The target is the protein component of ribonuclease P from Candidatus Collierbacteria, or possibly one domain of it. Ribonuclease P trims precursor transfer RNAs. The binding site combines the exposed edge of a beta strand, the end of a helix and a neighbouring hydrophobic patch.

Target sequence: MLSKANRLSLKTDRFRIESEGGTLSSSFFTFLIAPRADISSPIRLTVLVSKKFLVKSSDRHQLKRRLTEILRLNLSKLPGGIDVILIPKRSLLGATTDQILADLIKILNTH

Starting design, a 77-residue minibinder: QPPPPIDVRIVAEEDEDGGVRYRIYAEGLNLNEFLELNWALQRAMRRARREGRRHISEAEARRVVREFLRRVRARRQ

Predicted starting complex, target first:
Amino acid sequence: MLSKANRLSLKTDRFRIESEGGTLSSSFFTFLIAPRADISSPIRLTVLVSKKFLVKSSDRHQLKRRLTEILRLNLSKLPGGIDVILIPKRSLLGATTDQILADLIKILNTH
Amino acid sequence: QPPPPIDVRIVAEEDEDGGVRYRIYAEGLNLNEFLELNWALQRAMRRARREGRRHISEAEARRVVREFLRRVRARRQ
Repeated sequence: MLSKANRLSLKTDRFRIESEGGTLSSSFFTFLIAPRADISSPIRLTVLVSKKFLVKSSDRHQLKRRLTEILRLNLSKLPGGIDVILIPKRSLLGATTDQILADLIKILNTH
Repeated sequence: QPPPPIDVRIVAEEDEDGGVRYRIYAEGLNLNEFLELNWALQRAMRRARREGRRHISEAEARRVVREFLRRVRARRQ
């Protein structure tokens, strides 16, 4: 589980992120990204898996747990100063952990 | 591997005040480039508000995006 400092709440933060930021697409994710007011602040993250994407609640929770663990273990490789909602694409469902991580680093790194 | 082609769309959406917000939908950008575009649009919107306008026009938003894309493409060459 992500530490409290790195957590977003969809209930309280989604509208603001949609209003202040935008959408960036990669091979495996649609990212909703907004800058944080204080650029020295840590990254905050959440994974959104919709009913449209996976009908069963247990499947959505399992995918969210898997992706959250990948993020947690690799926080040091991700930039600060942003809020990010990660929305998986269908292409992610056939991907290995290494492929998912490579996609995350490619997009959320400057190079 | 060459970078994927840049694709940036802006979409006008009504905000809660009856004004217009522009959402960015981007592919082919890295994070820093995406943030640069977001800041450029935010700066344009702040300028409009200082001039007494509630929003920028679609034409203004498109000019910001075109100018941004020109800079990014020049930097990548």

The binder's second strand pairs with the target's edge strand, with binder I24 and A26 making backbone hydrogen bonds along target T23 and S25. From the binder's first helix, L31 and F34 reach the hydrophobic surface around target I33. All structures and binding outcomes here come from computed predictions, not measurements.

Each variant is built on the best design so far, called the reference, and compared with it. Substitutions always refer to the binder.

## Variant 1: W39R

Q: Is complex formation favoured or disfavoured by W39R, in the first helix?

A: Favoured, the prediction says. Neither tryptophan nor arginine holds a steady contact with the target here. Binder N32 gains a hydrogen bond to the backbone of target T110, but the contacts do not show how the substitution brings this about. W39R is carried forward.

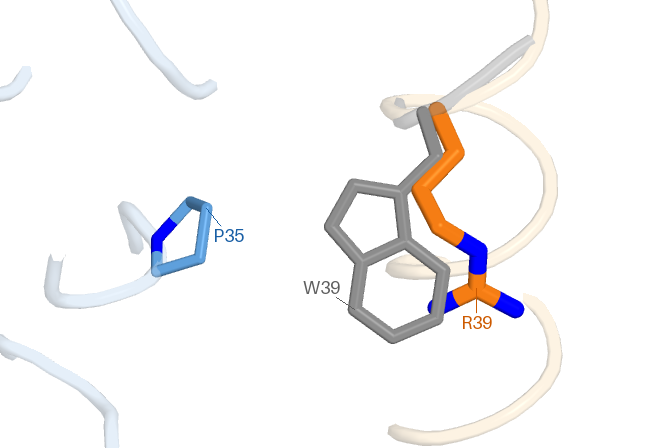
W39R near target P35, with the old side chain in gray, the new one in orange and target residues in blue. These views use one predicted model apiece and draw its polar contacts as dashes; some don't hold up in repeat predictions, and the text doesn't count them.

## Variant 2: R23N and A26P

Q: Do R23N and A26P, both in the second strand, reduce affinity?

A: Yes, predicted affinity falls sharply, and the binder can no longer be placed reliably. In the reference, binder R23 forms a salt bridge with target E18, and binder A26 pairs with target T23 and S25. Proline has no backbone NH to donate, so it plausibly disrupts that pairing, though losing the arginine may also matter.

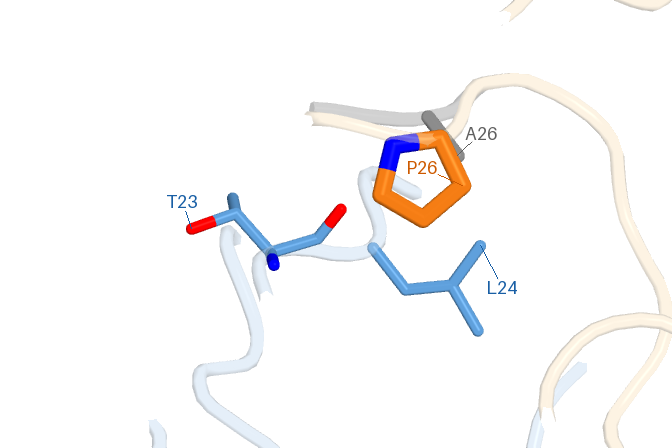
A26P beside target T23 and L24, with the variant laid onto the reference pose.

## Variant 3: A26I and F34H

Q: Would you expect A26I in the strand and F34H in the helix to destabilise the complex?

A: Yes, the modelled complex is greatly destabilised, with no dependable binding position. Binder F34 normally covers target G22, T23, L24 and I33. Smaller, more polar histidine may suit that surface poorly, and isoleucine may crowd the paired strands. The two effects cannot be separated.

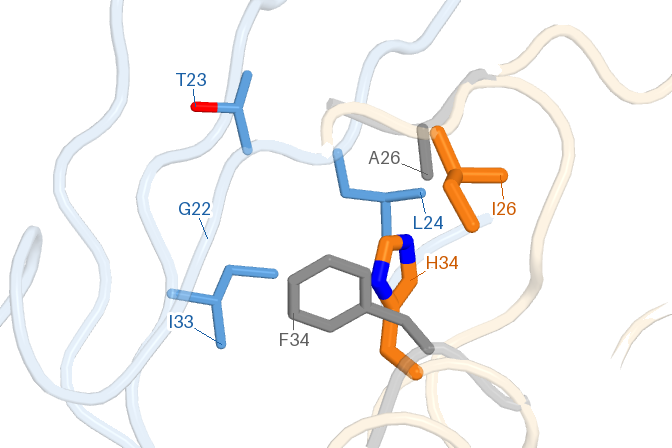
F34H and A26I overlaid on the reference pose, with target G22, T23, L24 and I33.

## Variant 4: L31I

Q: With L31I in the first helix, would binding be weaker or stronger?

A: Probably neither; the predictions are roughly equal. Isoleucine keeps the contacts with target I33, I82 and L108, and trades packing against target P79 and T110 for I107. Binder N32 loses its hydrogen bond to target T110. The changes seem to balance, and leucine stays.

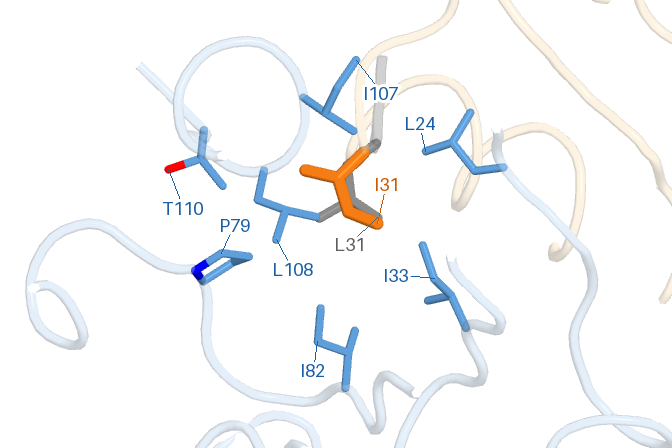
L31I among target I33, P79, I82, I107, L108 and T110.

## Variant 5: N32S

Q: Does N32S, one step along the helix, favour or disfavour complex formation?

A: Neither; predicted formation is about the same. Asparagine rests against target T110 and hydrogen bonds to its backbone, while the shorter serine only grazes it. That bond apparently contributes little, and the reference is unchanged.

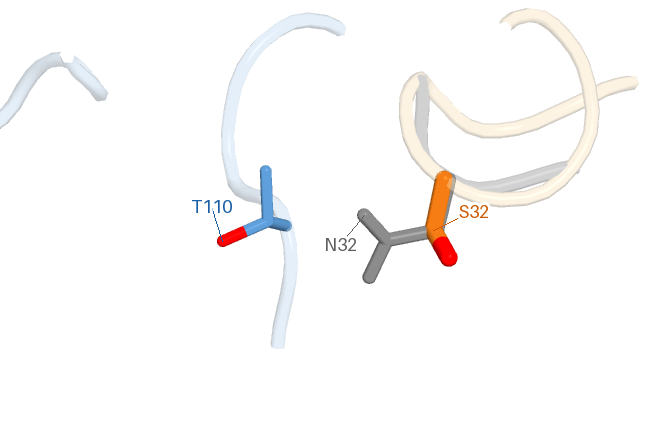
N32S next to target T110.

## Variant 6: E27L and L29V

Q: Do E27L in the second strand and L29V in the following loop reduce affinity?

A: Yes, computed affinity decreases. Binder position 27 lies against target S25 either way, and position 29 still only brushes target L24 and I107. The contacts leave the loss unexplained.

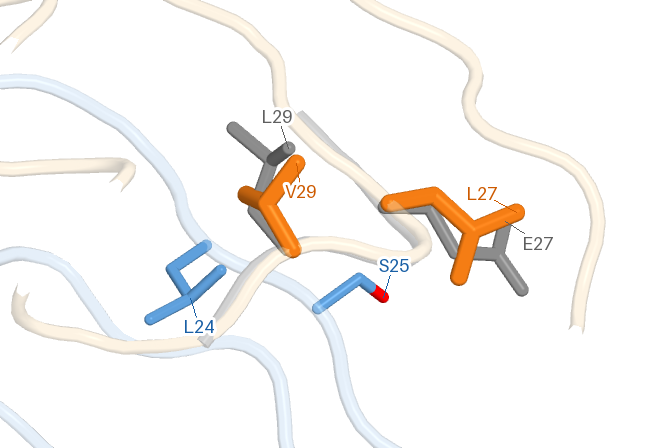
L29V and E27L with target L24 and S25.

## Variant 7: I24L and N30T

Q: Should we expect I24L in the strand and N30T in the loop to destabilise the complex?

A: No, the complex is predicted to be stabilised. Binder position 24 keeps its backbone pairing with target T23, while position 30 gives up faint contact with target L24 and I107. Binder L31 gains target N109 but loses target P79, I82 and the backbone bond to I107. None of this clearly explains the gain. Both substitutions join the reference.

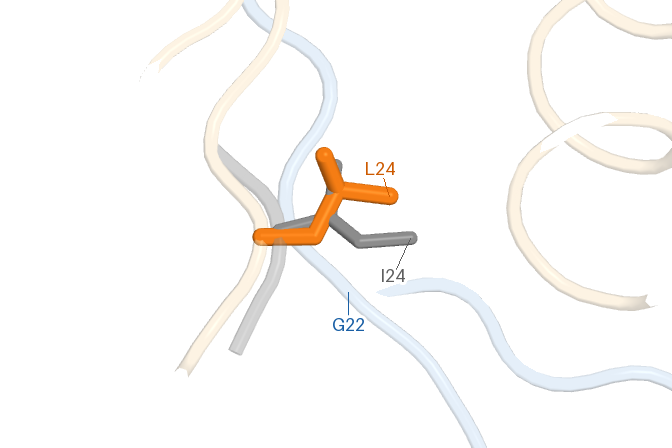
I24L beside target G22.

## Variant 8: L31I

Q: On this new reference, would L31I make binding weaker or stronger?

A: Weaker, according to the prediction. Isoleucine gives up target N109 and recovers target P79, I82 and the bond to I107. Elsewhere, binder R23 stops packing against target E18, and binder N38 loses target E20 and G21. A substitution that is neutral in variant 4 is costly here, so its effect seems to depend on the surrounding residues.

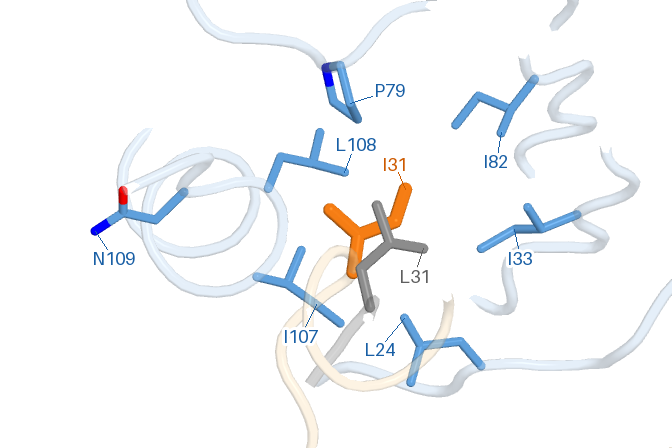
L31I surrounded by target I33, P79, I82, I107, L108 and N109.

## Variant 9: L29Y

Q: Is complex formation favoured or disfavoured by L29Y in the loop?

A: Strongly disfavoured in the model. Leucine skims target L24, and tyrosine adds only a faint touch on target I107. Binder L31 shifts back toward its earlier contacts, while binder Q42 loses target S19 and E20. The ring may disturb how the loop positions the helix.

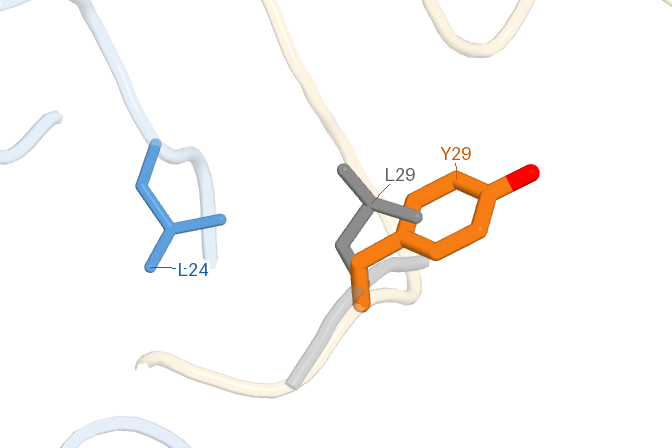
L29Y near target L24.

## Variant 10: L29F and N32H

Q: Do L29F in the loop and N32H in the helix reduce affinity?

A: Yes, predicted affinity drops a long way. Phenylalanine hardly reaches the target, histidine moves position 32's hydrogen bond and packing from target T110 to H111, and binder L31 loses target N109. Variant 9 makes the ring at position 29 a suspect, though this pair does not isolate it.

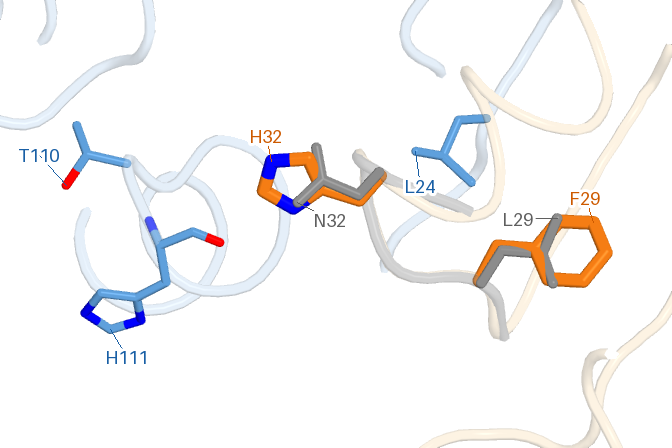
N32H and L29F with target L24, T110 and H111.

## Variant 11: Y25P and F34L

Q: Would you expect Y25P in the strand and F34L in the helix to destabilise the complex?

A: Yes, severe destabilisation is predicted, and no trustworthy arrangement emerges. Binder Y25 normally leans on target T23. Proline removes that side chain and may distort the strand, while leucine may cover target G22 to L24 and I33 less fully than phenylalanine.

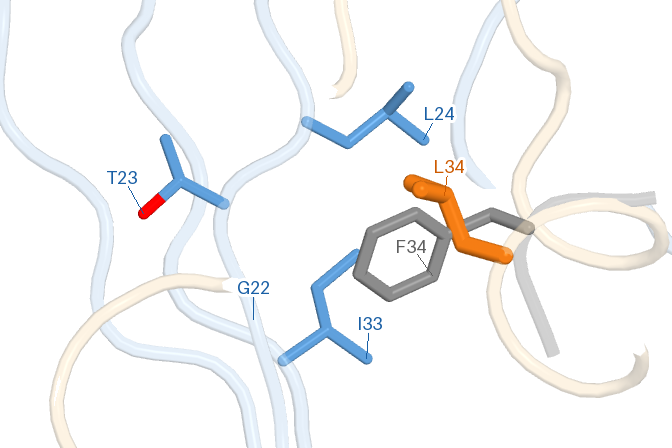
F34L laid onto the reference pose, with target G22, T23, L24 and I33.

## Variant 12: A26S and Q42S

Q: With A26S in the strand and Q42S in the helix, would binding be weaker or stronger?

A: Much weaker, as modelled. Binder S26 keeps the strand pairing and even adds a hydrogen bond to the backbone of target T23. Binder S42, however, loses glutamine's bonds to target S19 and E20. Binder F34 also loses target T23, and binder N38 loses target G21. Shorter reach at 42 or added polarity at 26 could be responsible.

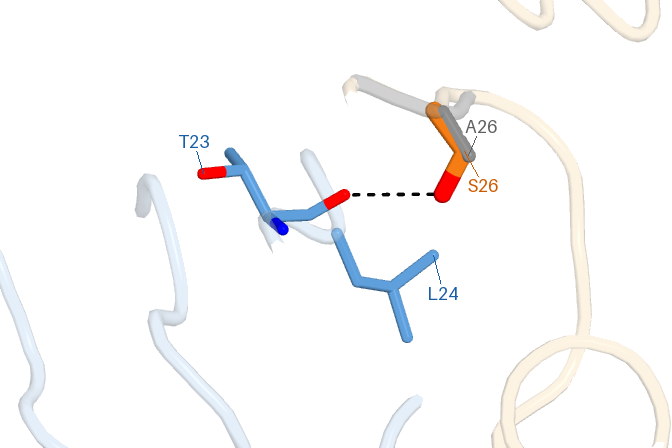
A26S beside target T23 and L24.

## Variant 13: R23Y and F34T

Q: Do R23Y in the strand and F34T in the helix favour or disfavour complex formation?

A: They heavily disfavour it in the prediction, leaving the binder's placement uncertain. The variant replaces both the arginine that hydrogen bonds to target E18 and the ring that spans the target's edge strand and I33. Threonine is probably too small for that job, but either change could drive the loss.

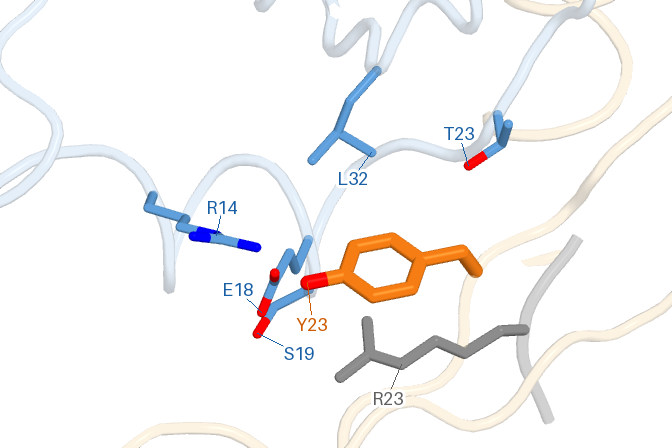
R23Y overlaid on the reference pose, with target R14, E18, S19, T23 and L32.

## Variant 14: L35I and N38D

Q: Do L35I and N38D, both in the first helix, reduce affinity?

A: No, predicted affinity increases. Isoleucine keeps leucine's contact with target I82 and adds target P79, while aspartate gives up asparagine's contacts with target E20 and G21. The binder shifts, and its R23 trades packing against target E18 for hydrogen bonds to the backbone of target S19 and G21. Binder L31 gains target P79 and loses L108 and N109. The gain may come from this new seating, and both substitutions are carried forward.

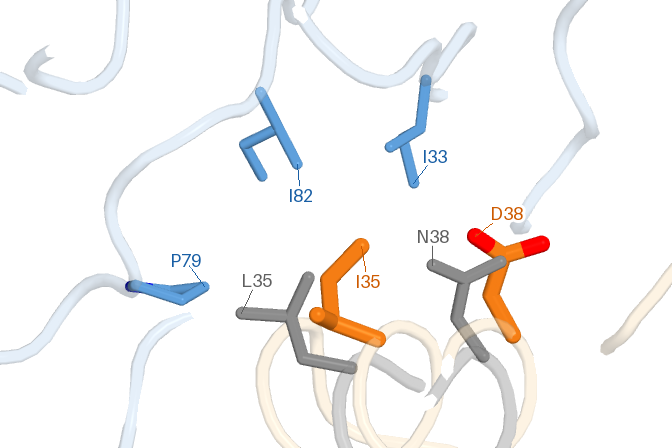
L35I and N38D with target I33, P79 and I82, the old binder laid onto the new pose.

## Variant 15: Y25E and D38Q

Q: Should we expect Y25E in the strand and D38Q in the helix to destabilise the complex?

A: Yes, the computed complex is less stable. Glutamine bonds to the backbone of target I33, where aspartate has no lasting contact. But glutamate retains little of tyrosine's packing against target T23, and binder N32 loses its bond to target K77. These losses may outweigh the gains.

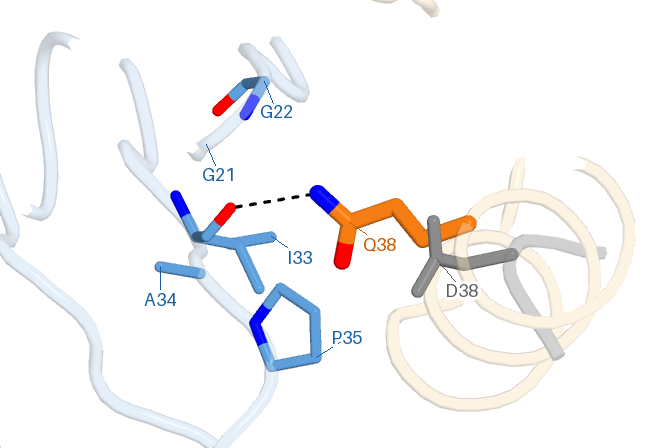
D38Q with target G21, G22, I33, A34 and P35.

## Variant 16: R23F and N32H

Q: Would R23F in the strand and N32H in the helix make binding weaker or stronger?

A: Weaker, by prediction. Histidine preserves the contacts with target K77 and P79 and adds T110. Phenylalanine rests on target S19 and E20 but cannot make arginine's hydrogen bonds, and binder R21 loses its bond to target S19. Position 23 looks the likelier cause.

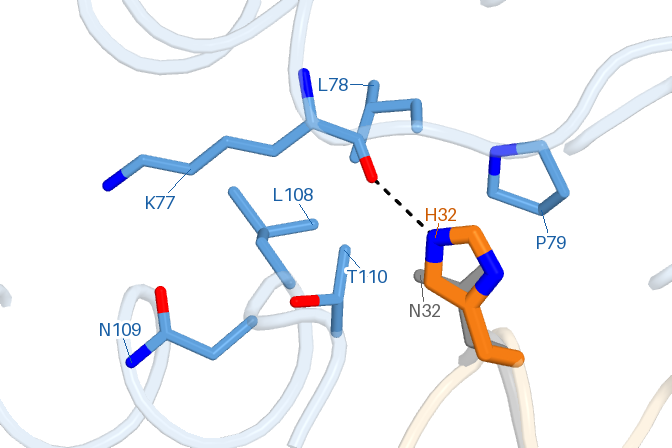
N32H among target K77, L78, P79, L108, N109 and T110.

## Variant 17: Y25I and L29W

Q: Is complex formation favoured or disfavoured by Y25I in the strand and L29W in the loop?

A: It is predicted to be strongly disfavoured. Isoleucine keeps only a trace of tyrosine's contact with target T23, and tryptophan, like leucine, merely brushes the target. Binder T30 gains target N109, while binder N32 loses its bond to target K77. Lost packing and a crowded loop are both plausible causes.

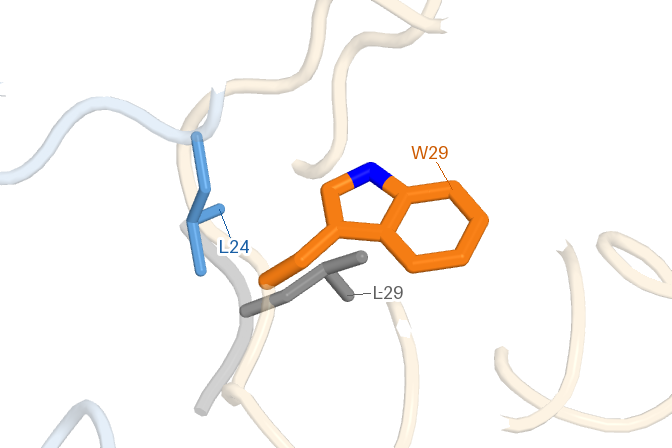
L29W near target L24.

## Variant 18: P3I and R23E

Q: Do P3I, in the N-terminal loop, and R23E in the strand reduce affinity?

A: Yes, modelled affinity falls steeply. P3I removes only a glancing contact with target K106, whereas R23E removes hydrogen bonds to the backbone of target E18, S19 and G21. Glutamate cannot donate to carbonyls and may be repelled by target E18 and E20, making it the likelier cause.

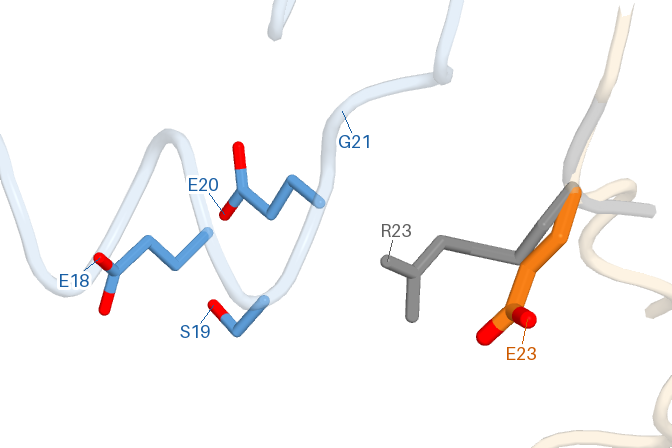
R23E with target E18, S19, E20 and G21.

## Variant 19: R23P and L29F

Q: Would you expect R23P in the strand and L29F in the loop to destabilise the complex?

A: Yes, predicted stability is far lower. Proline loses arginine's hydrogen bonds and scarcely reaches target G21, while position 29 remains marginal to the interface. New contacts between binder R21 and target E20 apparently cannot compensate.

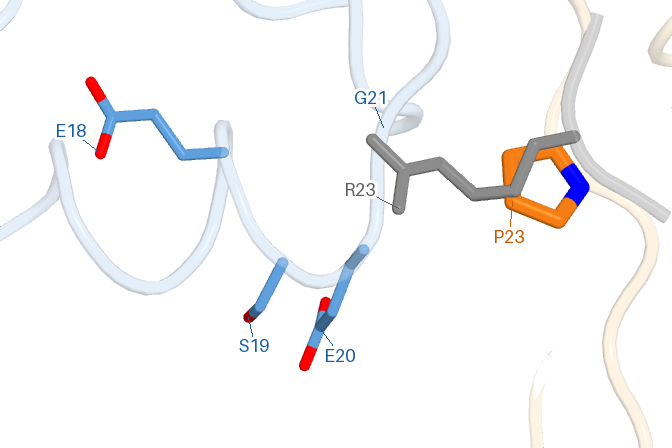
R23P with target E18, S19, E20 and G21.

## The final design

Variant 14 is the best overall, carrying I24L, N30T, L35I, N38D and W39R. It is predicted to bind far better than the start, with a confidently modelled interface.

Final sequence: QPPPPIDVRIVAEEDEDGGVRYRLYAEGLTLNEFIELDRALQRAMRRARREGRRHISEAEARRVVREFLRRVRARRQ

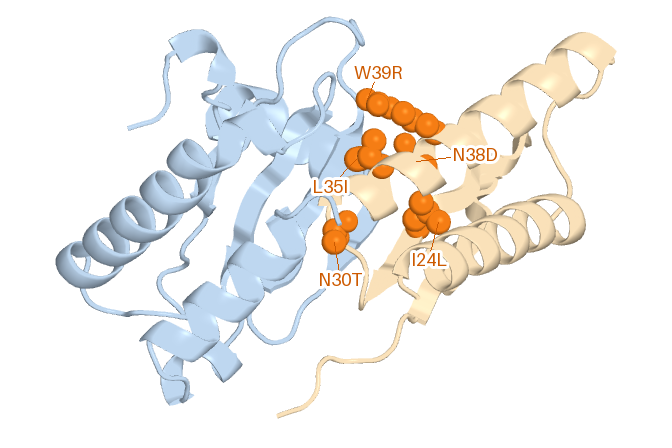
The final complex, with the target in pale blue, the binder in pale orange and side chains that differ from the start as orange spheres.

## What this target wants

The predictions favour a binder strand whose positions 24 and 26 pair with the backbone of target T23 and S25, with tyrosine at 25 lying over target T23. Arginines at binder 21 and 23 donate hydrogen bonds to the backbone around target S19, where a helix ends.

On the binder's helix, they favour phenylalanine at 34 over the target's edge strand, and aliphatic L31 and I35 against the patch formed by target I33, P79 and I82. Binder N32 and R39 add bonds to the backbone of target K77 and G80, although position 32 tolerates serine on an earlier reference.

The predictions argue against aromatic rings at binder 29, proline in the pairing strand, and replacing binder R23, Y25 or F34. Of these warnings, only the first has support from a single substitution, L29Y; the others are inferred from pairs.